The binder covered a mixed surface on a bacterial HIT domain-containing protein: exposed isoleucines, a patch of histidines and aliphatic side chains beside an acidic loop, and a stretch of small residues near the C-terminus. It was a 91-residue minibinder that met this surface with its strands and loops.

Target sequence: MSDSIFTKIIKGEISAEKVYEDGLTIAFLTIQPVQPGHTLVVPKKQIDQLWDLPDEDYQALMATSKKVAKRIKDVLGVKRVGVKVIGDEVPHAHVHLIPFNSVAEFQQPPKAASSEELSGMAKKLAF

Starting binder sequence: RKVTEYFDKEDIEKGIFRFADFDDYEIIIKFREKDGNLEVYIFIRPKKKFEPTLYEGTLKDNSAVIEAEDIKITITKDKNGNVTVIIESDD

Structure prediction before any mutation:
Amino acid sequence: MSDSIFTKIIKGEISAEKVYEDGLTIAFLTIQPVQPGHTLVVPKKQIDQLWDLPDEDYQALMATSKKVAKRIKDVLGVKRVGVKVIGDEVPHAHVHLIPFNSVAEFQQPPKAASSEELSGMAKKLAF
Amino acid sequence: RKVTEYFDKEDIEKGIFRFADFDDYEIIIKFREKDGNLEVYIFIRPKKKFEPTLYEGTLKDNSAVIEAEDIKITITKDKNGNVTVIIESDD
């Protein structure tokens, strides 16, 4: 089984702006945010589909998603933090947390953010 | 169409990445030094897709060519450690 992009990030082979990490999960900023603060929450176990995660990893993933979403809302002061699970291009289960104040903001296409923008956001959000 | 991006040695050490915006694709380029070799990571996202595909390469003799989709990426490193990335697309 070849390592996914997220496994490479977990191993430190590809850099990412970390927001949170514990024994079973990691959260980091996407390089193509839909909105500022768009964060990926990823189980360290590399399983393609969310629904195939062992219960322990699934529960840890959802617990981390909740912690990170609350952090995002509190720090950024946004109205909501939306959730997407898609996974059609990356064979490693992950949860998108997207800050937004309107449905139109949530529905924007992703767009690359600069290294500086992501670094600045991580300084605000990391815990 | 053709886009050129430049990275100096410090950019690579700091993990700076650059991106190029084409009509149908958004492309992100990252480098990492591993065991004396320069590794390159190319994220190509068709704009109709939500997530990118990763392409990887290692510079051999200070160069690499990565071809994916309609895109050709040519990478060269000079003697000072400066890297030039040329991204070409047929559109």

All structures and effects on binding were computed predictions, not measurements. Each step made substitutions in the baseline, the best design up to that point, and was compared with it.

## Step 1: Positions 30 and 50

The binder substitutions were K to L at position 30 and F to K at position 50. K30 had touched target I14 and hydrogen-bonded to S15, while F50 had nestled among target V34, H38, K84, I86, H96 and P110. The pair was predicted to be severely damaging. No reliable pose emerged, but a lysine would plausibly suffer in a partly nonpolar site beside target K84.

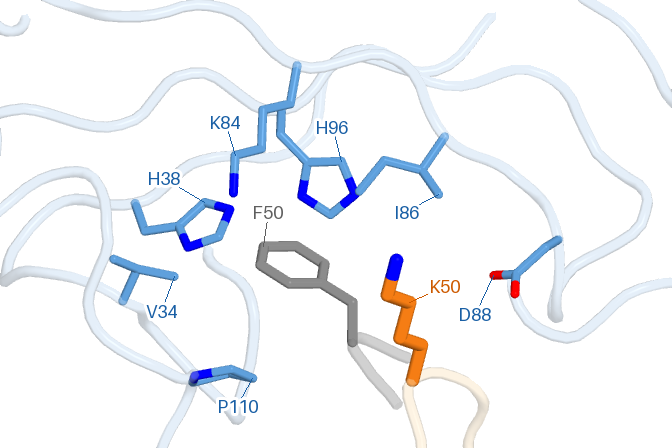
F to K at position 50, overlaid on the earlier pose, with the old side chain gray, the new one orange and target residues, including K84, I86 and H96, blue. Dashes in these pictures mark polar contacts in a single prediction; the text goes by what most predictions agree on, which may be fewer bonds.

## Step 2: Position 30

K to Q at position 30 replaced the strand 3 lysine that lay against target I14 and S15. The variant scored about level with the baseline and was not kept. Glutamine retained only the hydrogen bond to the backbone of target S15, suggesting that the positive charge was dispensable.

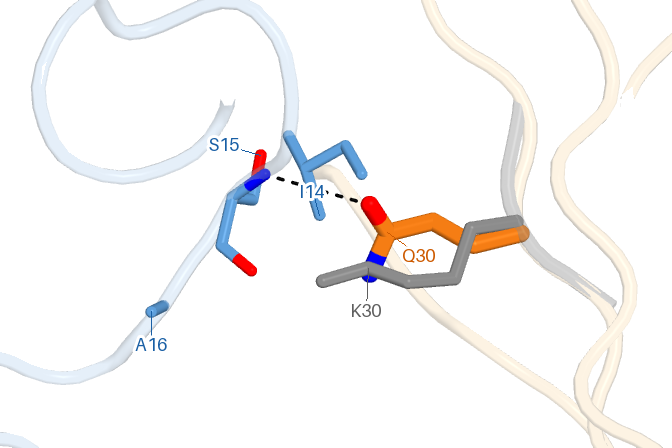
K to Q at position 30, with target I14, S15 and A16.

## Step 3: Positions 15, 45 and 50

This step combined G to N at position 15, R to V at position 45 and F to D at position 50. G15 had grazed target S15 and S115, R45 had contacted target Q32 and P110, and F50 had occupied the patch around target I86. Predicted affinity was far lower. The complex could not be modelled confidently; burying a carboxylate and shortening the arginine were both possible causes.

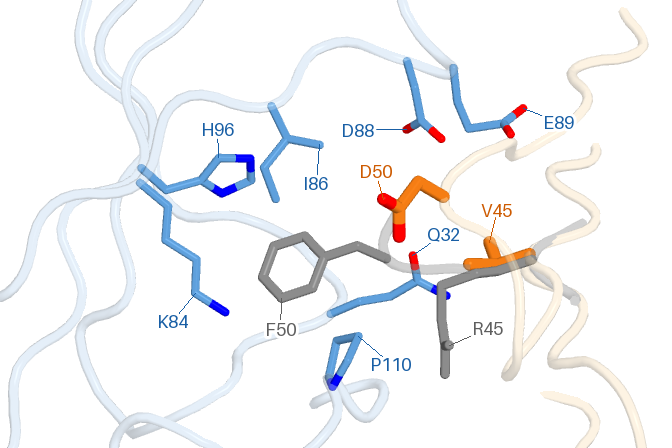
F to D at position 50 and R to V at position 45, overlaid on the earlier pose near target Q32, I86 and P110.

## Step 4: Positions 17 and 50

Two loop residues changed, F to N at position 17 and F to Q at position 50. F17 had rested on target I31, A113, S114, S115 and L118, and F50 on the patch around target I86. The variant scored far below the baseline. Its placement was uncertain, perhaps because small polar amides could not replace the rings' nonpolar surface.

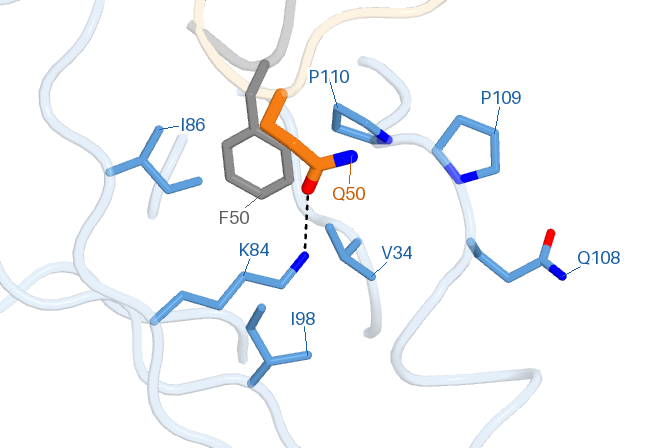
F to Q at position 50, with target V34, K84, I86 and P110.

## Step 5: Positions 17 and 50

F to L at position 17 and F to L at position 50 replaced the same rings, beside target I31 and I86 respectively. Together they were predicted to weaken binding. L17 kept target I31 and a backbone hydrogen bond to S115, while L50 reached target I86, H96 and P110 but lost V34, H38 and K84. Leucine apparently preserved enough nonpolar contact to hold a pose, but covered less surface.

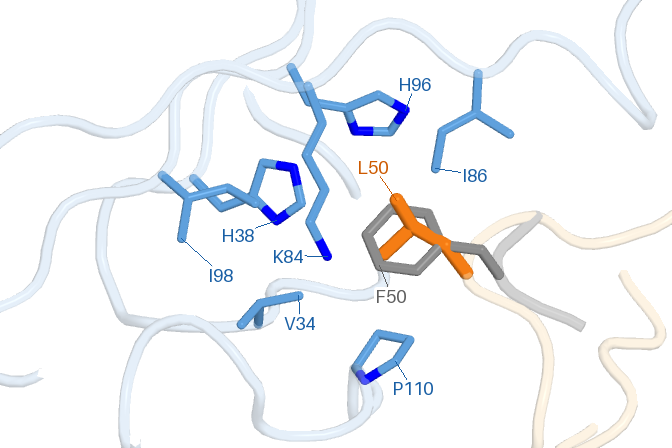
F to L at position 50, with target V34, H38, I86 and H96.

## Step 6: Positions 32, 41 and 51

The substitutions were R to G at position 32, Y to N at position 41 and E to Q at position 51. R32 had contacted target E13, Y41 had leaned on target I14, and E51 had hydrogen-bonded to target H94 and H96. The combination was predicted to destabilize the complex greatly. No dependable pose was available to explain this, though glycine generally suits strands poorly and glutamine accepts hydrogen bonds less strongly than glutamate.

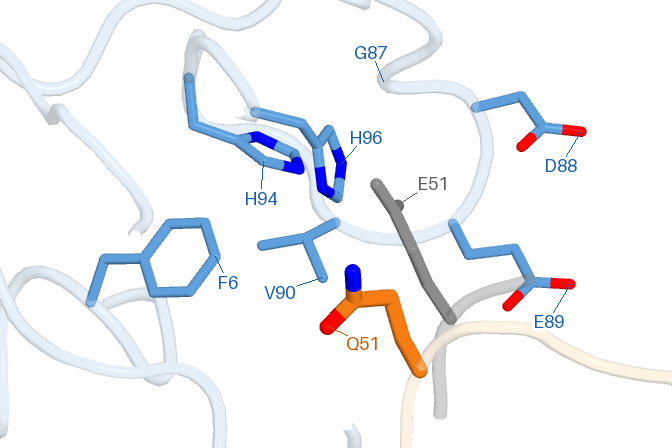
E to Q at position 51, with target E89, H94 and H96.

## Step 7: Positions 17, 30 and 32

F to H at position 17 came with K to Q at position 30 and R to N at position 32. F17 had spread from target I31 to L118, while K30 and R32 had lined target E13, I14 and S15. The set was predicted to be advantageous and became the baseline.

H17 still touched target I31 and added hydrogen bonds to the target's A113 backbone and S115 side chain. Q30 and N32 preserved the bonds to target S15 and E13. A compact polar ring probably suited this serine-rich edge, although the step did not isolate it.

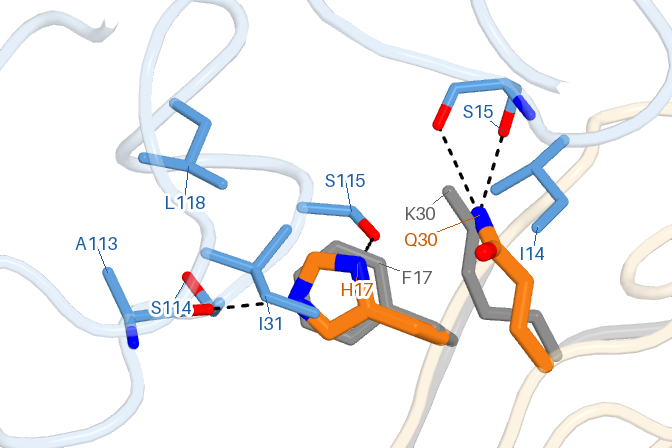
F to H at position 17 and K to Q at position 30, with target S15, I31, A113 and S115.

## Step 8: Position 26

E to T at position 26 shortened a strand 3 residue that had touched target K111 and hydrogen-bonded to Q32 and the A112 backbone. Predicted affinity was higher, and the substitution was carried forward. Threonine hardly reached the target, but binder R45 gained a hydrogen bond to target Q32. Removing the glutamate may have freed that pairing, and threonine also tends to favor strands.

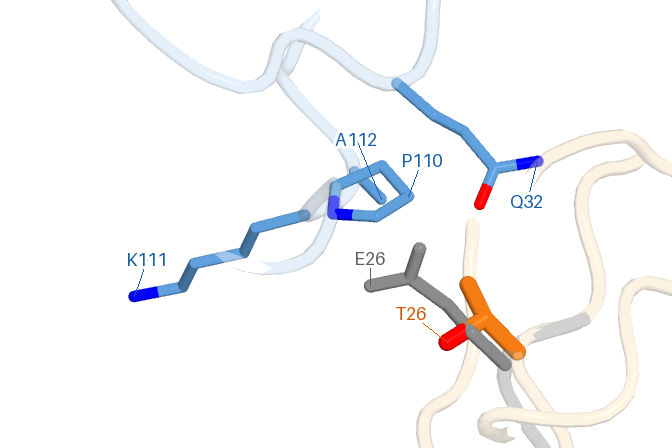
E to T at position 26, with target Q32, K111 and A112.

## Step 9: Positions 3 and 5

V to E at position 3 and E to L at position 5 altered strand 1, where neither residue had made lasting contact with the target. The variant scored above the baseline and replaced it. The new residues made no lasting contact either, so the interface did not explain the gain.

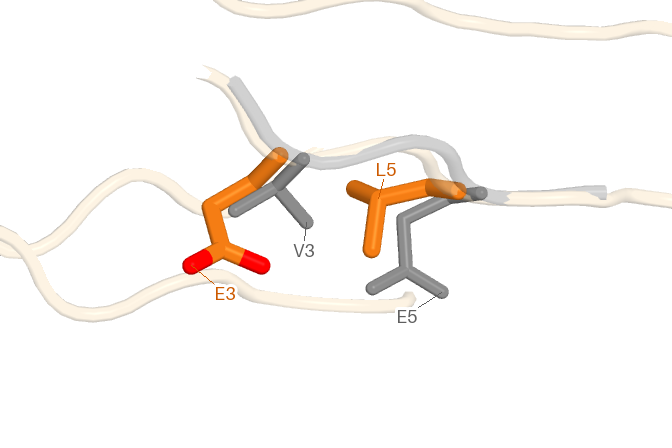
V to E at position 3 and E to L at position 5, with no target residue near enough to draw.

## Step 10: Positions 17, 19 and 63

This step joined H to Q at position 17, F to V at position 19 and S to T at position 63. H17 had bonded to target A113 and S115, F19 had covered target A112 and S114, and S63 had lain outside the interface. The changes were predicted to weaken binding sharply. Q17 kept the bond to target A113 but missed the S115 side chain, and V19 lost target S114. Either loss could have loosened this edge.

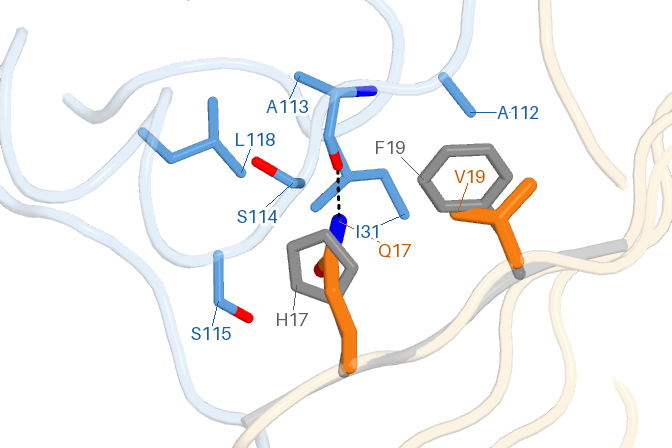
H to Q at position 17 and F to V at position 19, with target I31 and A112 through S115.

## Step 11: Positions 17 and 49

H to I at position 17 was paired with K to N at position 49. H17 had bonded to target A113 and S115, and K49 had formed salt bridges with target D88 and E89. Predicted affinity was much lower. I17 could make no side-chain hydrogen bonds, and N49 offered only a hydrogen bond to target E89. Polar complementarity probably suffered at both sites.

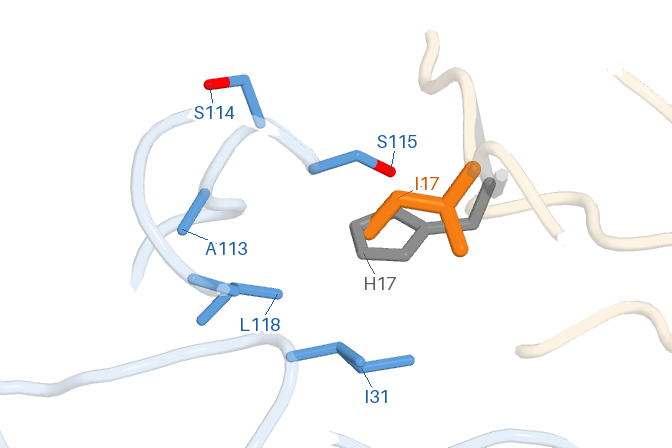
H to I at position 17, with target I31, A113 and S115.

## Step 12: Positions 17 and 30

H to F at position 17 and Q to M at position 30 replaced side chains that had hydrogen-bonded to the target, H17 at A113 and S115 and Q30 at the S15 backbone. The pair was predicted to be highly damaging. F17 regained its broad contact, including target L118, while M30 merely brushed target I14 and S15. Extra nonpolar surface seemingly did not repay the lost hydrogen bonds.

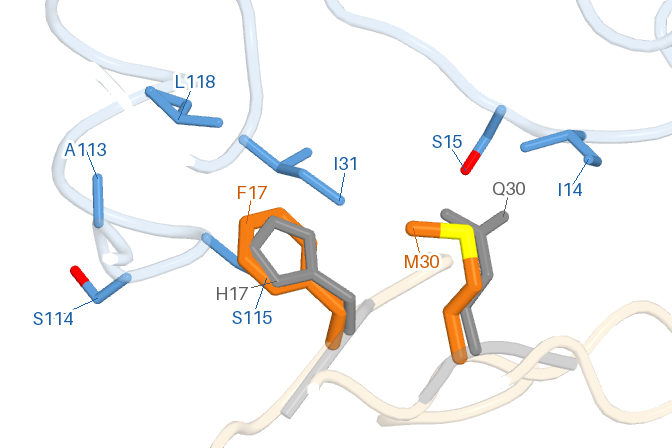
H to F at position 17 and Q to M at position 30, with target I14, S15, I31 and S115.

## Step 13: Position 17

H to Y at position 17 changed only the ring beside target I31, A113 and S115. This variant scored far below the baseline. Tyrosine touched more of the target and bonded to its A113 and S114 backbones, yet lacked the bond to the S115 side chain. Binder I28 also lost contact with target A112. Histidine's size and bonding geometry therefore seemed to matter more than contact area.

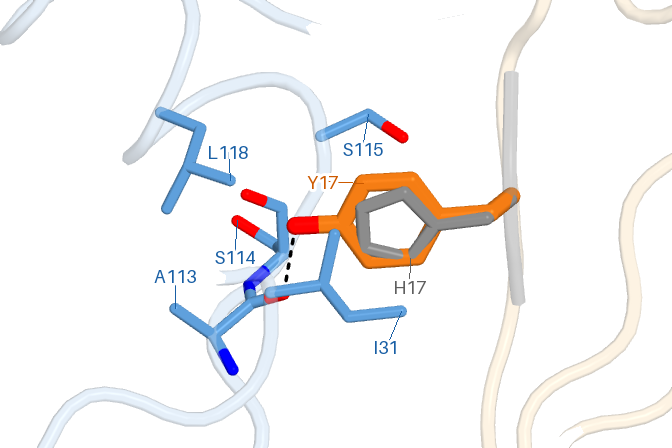
H to Y at position 17, with target I31, A113, S114 and S115.

## Step 14: Positions 15, 54 and 56

The substitutions were G to L at position 15, L to I at position 54 and E to R at position 56. G15 had skimmed target S15, L54 had touched target I5 and K8, and E56 had formed a salt bridge with that lysine. They were predicted to destabilize the complex severely.

R56 put a positive charge near target K8, which I54 no longer reached. L15 settled against target S15, and binder Q30 lost its hold there. Repulsion and crowding were both plausible causes.

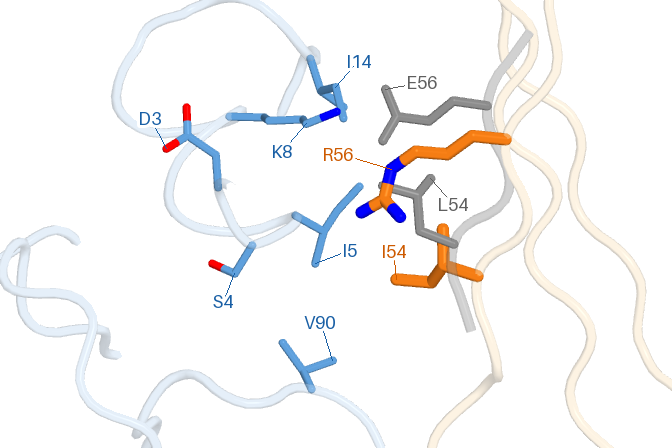
L to I at position 54 and E to R at position 56, with target I5 and K8.

## Step 15: Position 53

T to I at position 53 removed a strand 5 hydroxyl that had hydrogen-bonded to target E89. The substitution was predicted to be tolerated, with no clear change, and the baseline kept threonine. Isoleucine scarcely met target E89, so that bond probably contributed little.

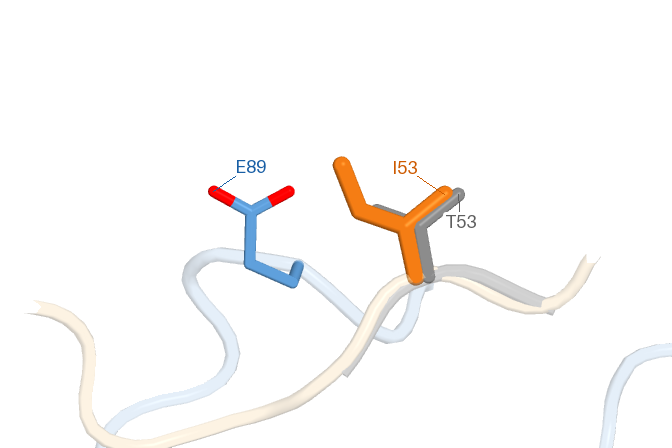
T to I at position 53, with target E89.

## Step 16: Positions 17 and 19

H to F at position 17 and F to V at position 19 changed the residues that had together covered target A112 through S115. The result scored far below the baseline. F17 packed widely without side-chain hydrogen bonds, V19 lost target S114, and binder K49 lost its salt bridge to target D88. Any of these losses might have contributed.

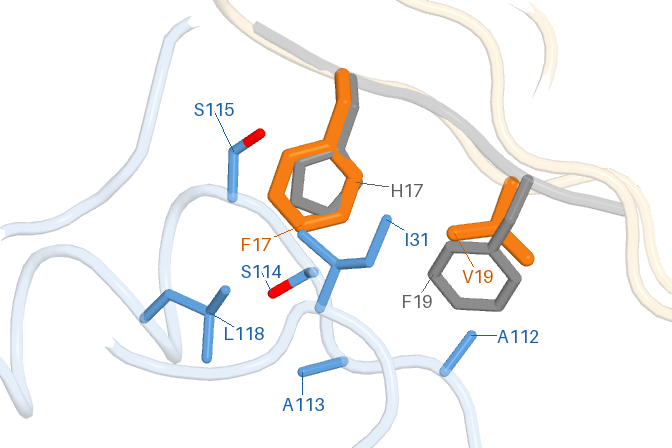
H to F at position 17 and F to V at position 19, with target I31, A112, S114 and S115.

## Step 17: Positions 45, 49 and 51

R to L at position 45, K to V at position 49 and E to Q at position 51 removed three charges. R45 had bonded to target Q32 and P110, K49 to target D88 and E89, and E51 to target H94, H96 and the D88 backbone. Predicted affinity was far lower.

L45 touched only target Q32, V49 made no lasting contact, and Q51 lost its hydrogen bonds. Binder F50 also slipped from target V34 and H38, suggesting that its charged neighbors had helped seat it.

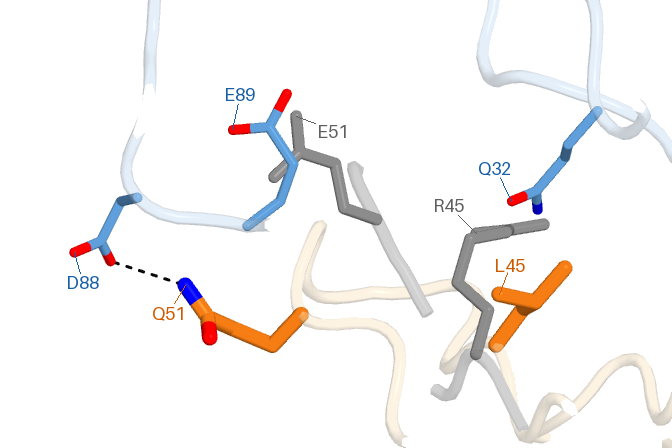
E to Q at position 51 and R to L at position 45, with the old binder overlaid on the new pose near target Q32, D88 and E89.

## What the predictions favored

The best design came from step 9 and scored far above the start. It carried V to E at position 3, E to L at position 5, F to H at position 17, E to T at position 26, K to Q at position 30 and R to N at position 32.

Final binder sequence: RKETLYFDKEDIEKGIHRFADFDDYTIIIQFNEKDGNLEVYIFIRPKKKFEPTLYEGTLKDNSAVIEAEDIKITITKDKNGNVTVIIESDD

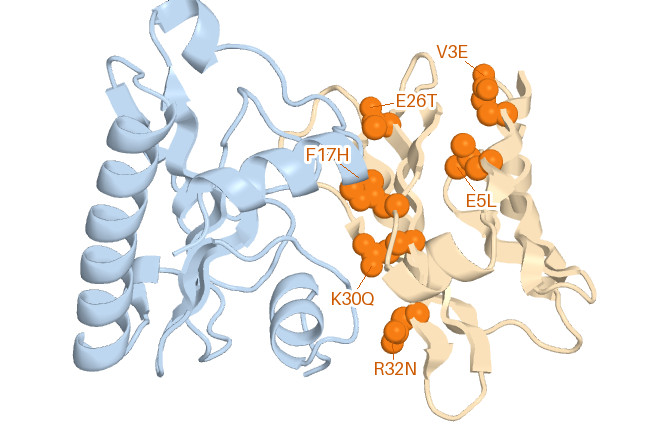
The final complex, with the target pale blue, the binder pale orange and side chains that differ from the start as orange spheres.

The predictions favored a large nonpolar ring at binder position 50, against target V34, I86 and H96. Around it they favored charged partners: R45 for target Q32 and P110, K49 for target D88 and E89, and E51 for target H94 and H96. None of these was changed alone, so their separate shares remained uncertain.

At binder position 17 they favored histidine, the only residue tried that bonded to the side chain of target S115. Elsewhere on the binder, the preferred pattern was an aromatic F19, a short threonine at 26, a hydrogen-bond donor at 30 and an acidic residue at 56 facing target K8, with binder I28, Y41, F43 and L54 covering the target's isoleucines. The predictions weighed against designs with polar or smaller residues at 50, bulkier or purely nonpolar residues at 17, lost charges around position 50, or a positive charge beside target K8.